An exposed leucine sits on a helix of the target, with a lysine beside it and a strand edge nearby. This site belongs to the MTTase N-terminal domain of RimO, the ribosomal protein uS12 methylthiotransferase of Chlamydia abortus. All structures and outcomes here come from computation, not experiment.

Target sequence: NKIHFISLGCSRNLVDSEVMLGILLKAGYEATELLREADYLILNTCGFLKAARDESTDYLQRIINEKKETAKIILTGCMVSKHKEELKPWLPYVHYVLGSGDVEHILSAIESKES

Starting minibinder, 82 residues: GRRFLRYPLAEDDLKNPKVRAAVEKYRIKEATVILARDPGTDTYVVGILYRKGSEHEAVTFKVTKKEFDELVRAYEAREAAQ

The two are predicted to dock like this:
Amino acid sequence: NKIHFISLGCSRNLVDSEVMLGILLKAGYEATELLREADYLILNTCGFLKAARDESTDYLQRIINEKKETAKIILTGCMVSKHKEELKPWLPYVHYVLGSGDVEHILSAIESKES
Amino acid sequence: GRRFLRYPLAEDDLKNPKVRAAVEKYRIKEATVILARDPGTDTYVVGILYRKGSEHEAVTFKVTKKEFDELVRAYEAREAAQ
């Protein structure tokens, strides 16, 4: 299984991204730079400023437009935690929403049948 | 658990030809190296979480145990020198 991993925003998001990537690699996942090859798209969103939130939703829209039909989107990061209402139009396309405090559960999110 | 290692990409890491190839291909200037062992398949994986403009993205590749151990030793040597 291949993942496409995008980390937006601040140094806190980067640390969370490092932890999630480590967990995924230990479990046998591979990361690819090619969005269209991925089985899972992981977007670590930034919600600090409006411009950062717009960047996050723009990226999410690009992922929805370009991903394989069968690929699953996992959202995380502070926009998920603090501005989830702004994500509402995109949530029907998202497999799982993972709070920024819950990044250690990334495997459960990927493997979950719930959203 | 802390069953993987993560550290800033360093010059010593470029001694590994697969790391060097990734740095060249993706024009990496800033990155975190992730060293992970998959106990289910006994495989050794390097992940590179690298800066690409305003975001970070990741690529991975498998290495041999010898290559993995060399990367770990280089990291440990750098840490001990501080």

That leucine, target Leu25, is covered by binder Ile34, Ala36, Val45 and Thr60. The binder's fourth strand makes backbone hydrogen bonds to target Ser7 and Ala31. Each variant is built on and compared with the reference, the best design so far.

H56L with E57M probably makes the binder bind worse, by prediction. In the fourth strand, Leu56 keeps the backbone bond to target Ser7 and the packing on Leu14. Met57 rests against target Glu33, giving up the glutamate's hydrogen bond to Tyr59, and binder Tyr26 loses its bond to Glu33. These polar losses may outweigh the added packing.

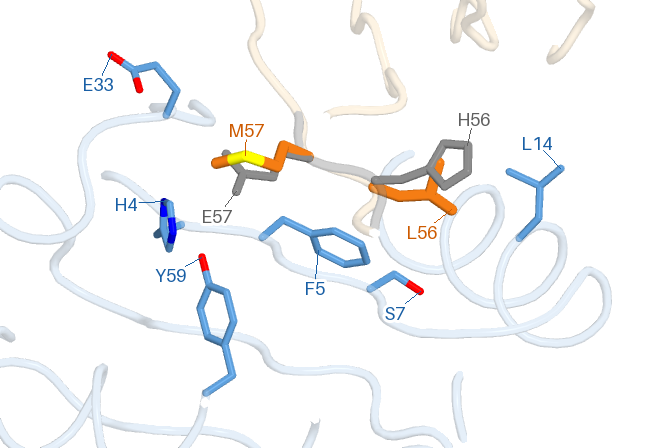
H56L and E57M, with old side chains gray, new ones orange, and target residues including Ser7, Leu14, Glu33 and Tyr59 blue. Throughout, dashed lines are the polar contacts of just the one model drawn; the text counts only contacts that most of the models share.

The A36Y, E55I variant is a worse predicted binder than the reference. Ile55 retains the packing on target Ile6, Leu8 and Tyr59, but neither it nor binder Glu57 now hydrogen-bonds to Tyr59. Tyr36, in the second strand, reaches target Lys26 as well as Leu25, while binder Phe4 leaves target Val19 and Ile23. The bulky tyrosine may displace the Phe4 loop, though neither mutation is tested alone.

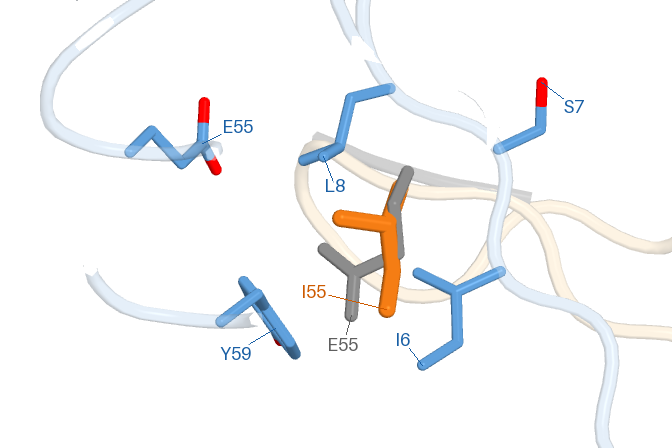
Binder E55I beside target Ile6, Leu8, Glu55 and Tyr59.

With T60I, predicted binding goes down sharply. Binder Thr60 packs against target Leu25 and Ala31, and bonds to the Ala31 backbone through both its main chain and its side chain. With isoleucine, the binder cannot be placed reliably. The missing hydroxyl, the extra bulk or both may disturb this strand pairing.

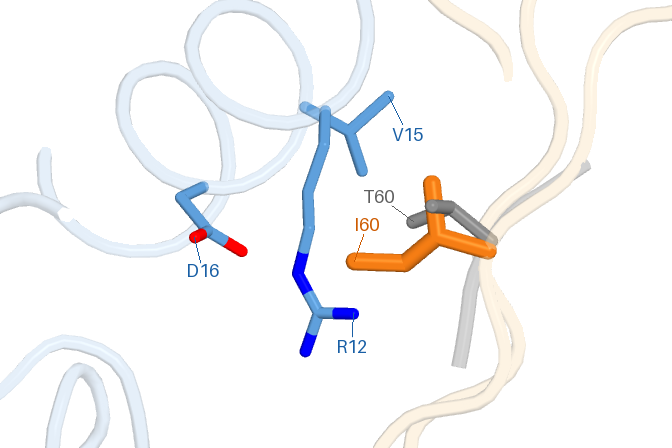
T60I, with the old binder laid onto the new pose, near target Arg12, Val15 and Asp16.

Per the model, R3W with G47M greatly lowers affinity. In the reference, binder Arg3 lies in a loop against target Lys26, and third-strand Gly47 just grazes target Leu25. The variant has no dependable pose to inspect. Methionine may crowd Leu25, but the tryptophan could also be responsible.

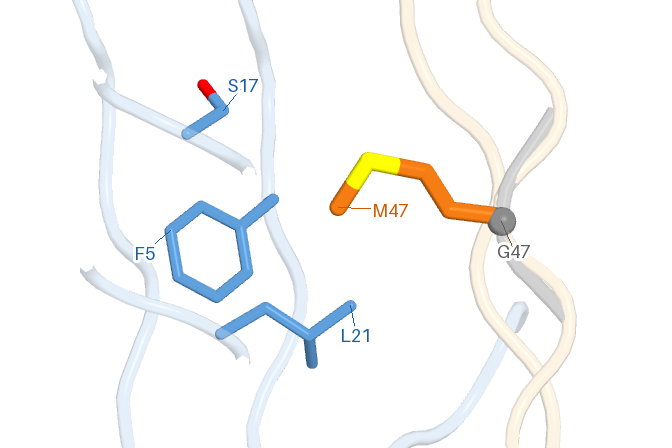
G47M, with the old binder overlaid on the new pose, near target Phe5, Ser17 and Leu21.

Carrying E55W and T60I, the modelled complex appears far less stable than the reference. The mutations sit at opposite ends of the fourth strand's contact stretch, facing target Tyr59 and Ala31, and no convincing arrangement emerges. T60I does this by itself, so little can be learned about tryptophan.

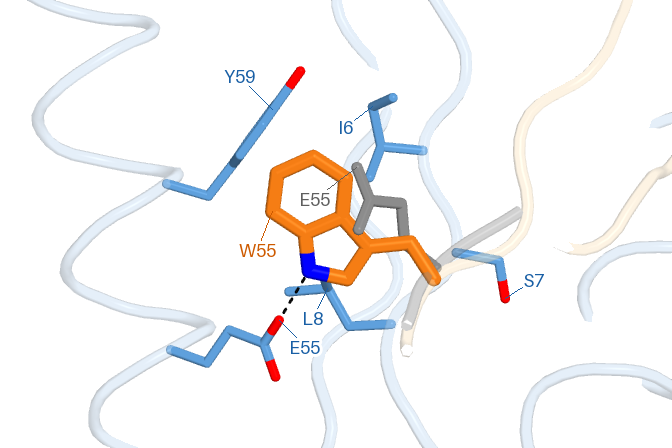
Binder E55W with target Ile6, Leu8, Glu55 and Tyr59.

Computed for Y50R with H56V: much weaker binding. Binder Tyr50, in the third strand, only brushes target Glu33, whereas His56 pairs with target Ser7 and leans on Leu14. The variant's placement is too uncertain for contacts to explain the loss.

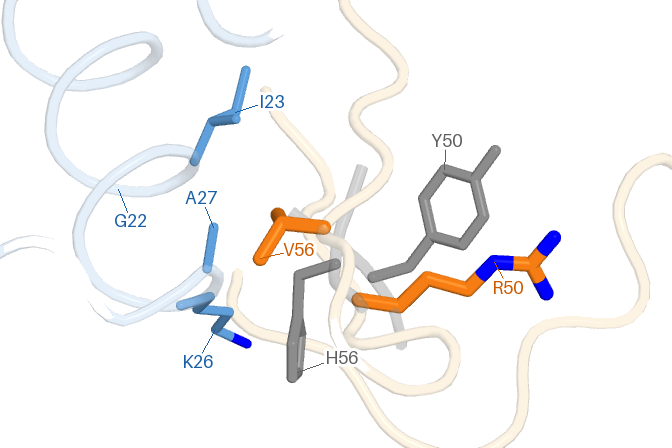
H56V and Y50R, with the old binder laid onto the new pose, near target Gly22, Ile23, Lys26 and Ala27.

R6A with H56M is predicted to make the design bind far worse. Alanine cannot form the salt bridge that first-strand Arg6 makes with target Glu18, and again no trustworthy pose results. Every variant replacing binder His56 ranks lower, or probably so, but each carries a second mutation. The starting design remains the reference.

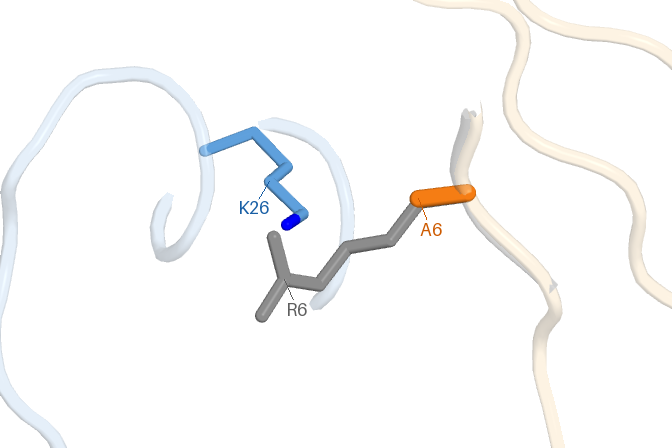
R6A, with the old binder overlaid on the new pose, and target Lys26.

The R3E, E55F variant is a far better predicted binder than the reference. Binder Arg3 puts a positive charge beside target Lys26, and Glu3 turns that repulsion into a salt bridge. Binder Glu55 sits close to the target's own Glu55, and phenylalanine removes this like-charge pairing while laying a ring on target Ile6, Leu8 and Tyr59. Hydrogen bonding to Tyr59 disappears, and binder Glu57 now touches target Ile6. Charge relief and nonpolar packing may both contribute. Both mutations carry forward.

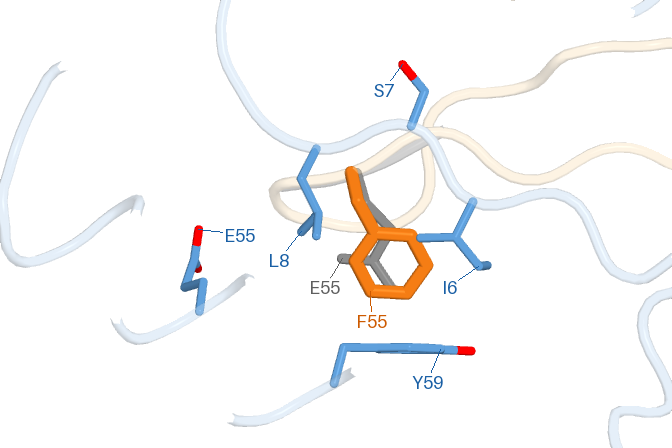
Binder E55F among target Ile6, Leu8, Glu55 and Tyr59.

With T60S, computed binding goes up. Serine preserves threonine's hydrogen bonds to target Ala31 and its packing on Leu25 and Ala31. The only gain is binder Val45 against target Leu25, a contact also seen in the starting design. Read alongside T60I, this suggests a tight spot that suits a small side chain with a hydroxyl. Ser60 joins the reference.

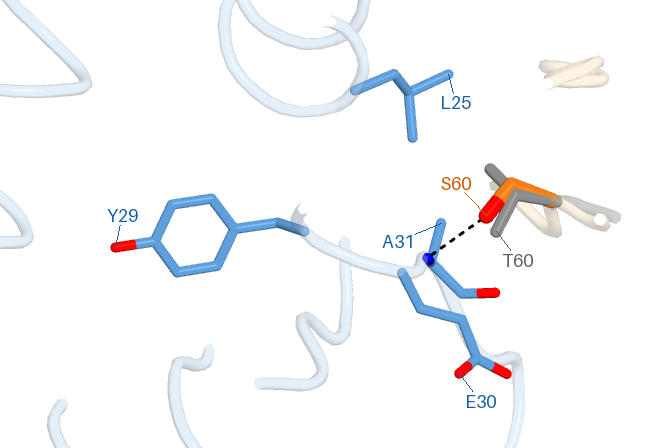
T60S beside target Leu25, Tyr29, Glu30 and Ala31.

Per the model, R2E with F55V leaves affinity about the same. In the current reference, binder loop residue Arg2 touches target Val19 and forms a salt bridge with Glu104, whereas Glu2 hardly reaches Val19. Val55 still meets target Ile6, Leu8 and Tyr59, so an aromatic ring may not be essential there. Neither mutation is kept.

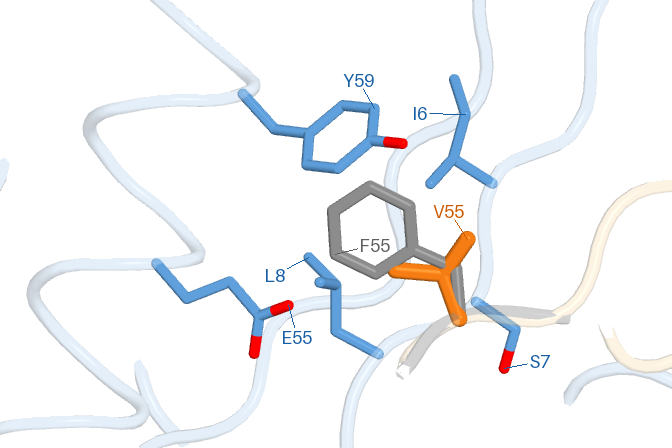
Binder F55V facing target Ile6, Leu8, Glu55 and Tyr59.

Carrying R2L and E57K, the modelled complex appears about as stable as the reference. Leu2 stays on target Val19 without the bridge to Glu104. Lys57 gains a salt bridge to target Glu33 but approaches the like-charged target Arg62, and binder Tyr50 takes over from Tyr26 in hydrogen-bonding to Glu33. Gains and losses plausibly cancel, and the reference stands.

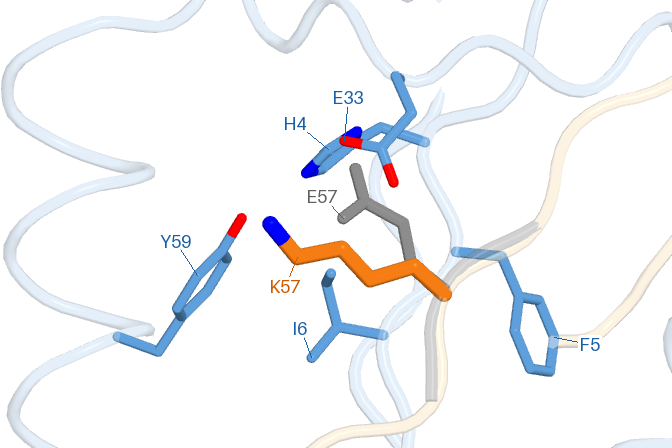
E57K near target Ile6, Glu33 and Tyr59.

Computed for T32Y with I34Y: much weaker binding. Both positions lie in the second strand, facing the target helix. Tyr32 loses threonine's hydrogen bond to target Glu18, while Tyr34 bonds to the Glu18 backbone and adds Gly22 to its packing on Leu21 and Leu25. Binder Glu3 and Phe4 part from target Lys26 and Val19, respectively. Two large rings may be too much for this close-fitting face, and the pair is dropped.

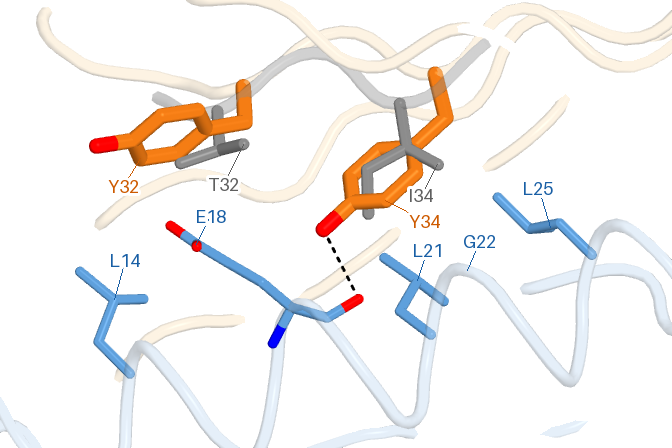
T32Y and I34Y against target Glu18, Leu21, Gly22 and Leu25.

F4W with R6E makes no appreciable difference to predicted binding. In the loop, Trp4 covers target Val19, Gly22 and Ile23 as phenylalanine does. Glu6 replaces the salt bridge to target Glu18 with a like-charge pairing, and binder Ile34 and Leu49 lose touch with Glu18. The contacts do not explain the tolerance: the larger ring may compensate, or the bridge may matter little. The reference is unchanged.

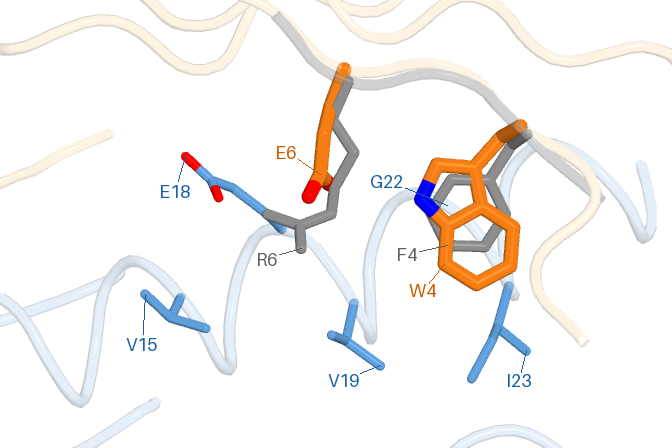
F4W and R6E along target Val15, Glu18, Val19, Gly22 and Ile23.

Per the model, R2E with E3G slightly boosts affinity. The binder loop gives up its salt bridges to target Glu104 and Lys26, and both new residues only skim the surface. Contacts do not account for the gain, though glycine might let the loop relax. Both mutations are kept.

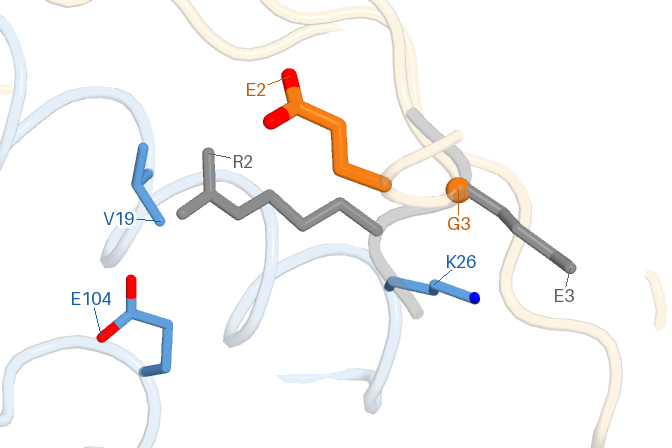
R2E and E3G with target Val19, Lys26 and Glu104.

The best design carries R2E, E3G, E55F and T60S, with glycine thus replacing the original Arg3. Its interface is confidently modelled, and its predicted binding is far better than that of the start.

Final sequence: GEGFLRYPLAEDDLKNPKVRAAVEKYRIKEATVILARDPGTDTYVVGILYRKGSFHEAVSFKVTKKEFDELVRAYEAREAAQ

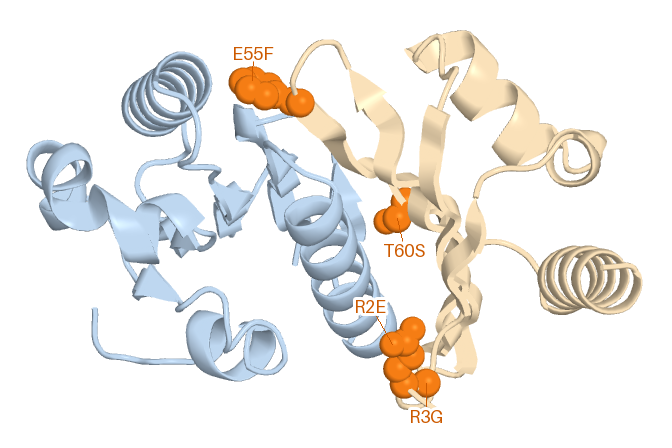
The final complex, with the target pale blue, the binder pale orange and side chains that differ from the start as orange spheres.

The predictions favor a binder sheet lying closely over the target helix, with its fourth strand held by backbone bonds from His56 to target Ser7 and from position 60 to target Ala31. Position 60 has the cleanest evidence: serine beats threonine, and isoleucine is far worse. Binder position 55 appears to suit a nonpolar side chain, phenylalanine or valine, against target Ile6, Leu8 and Tyr59, although isoleucine fares worse when paired with A36Y.

Across the helix, the favored design keeps Thr32 bonded to target Glu18, nonpolar Ile34, Ala36 and Val45 around target Leu25, Leu49 on target Leu14, and an aromatic residue at position 4 over target Gly22. Salt bridges from binder positions 2 and 3 look dispensable. On the weaker evidence of paired mutations, the predictions discourage added bulk at binder positions 32, 34, 36 and 47, replacement of His56, and like charges beside target Lys26 and Glu55.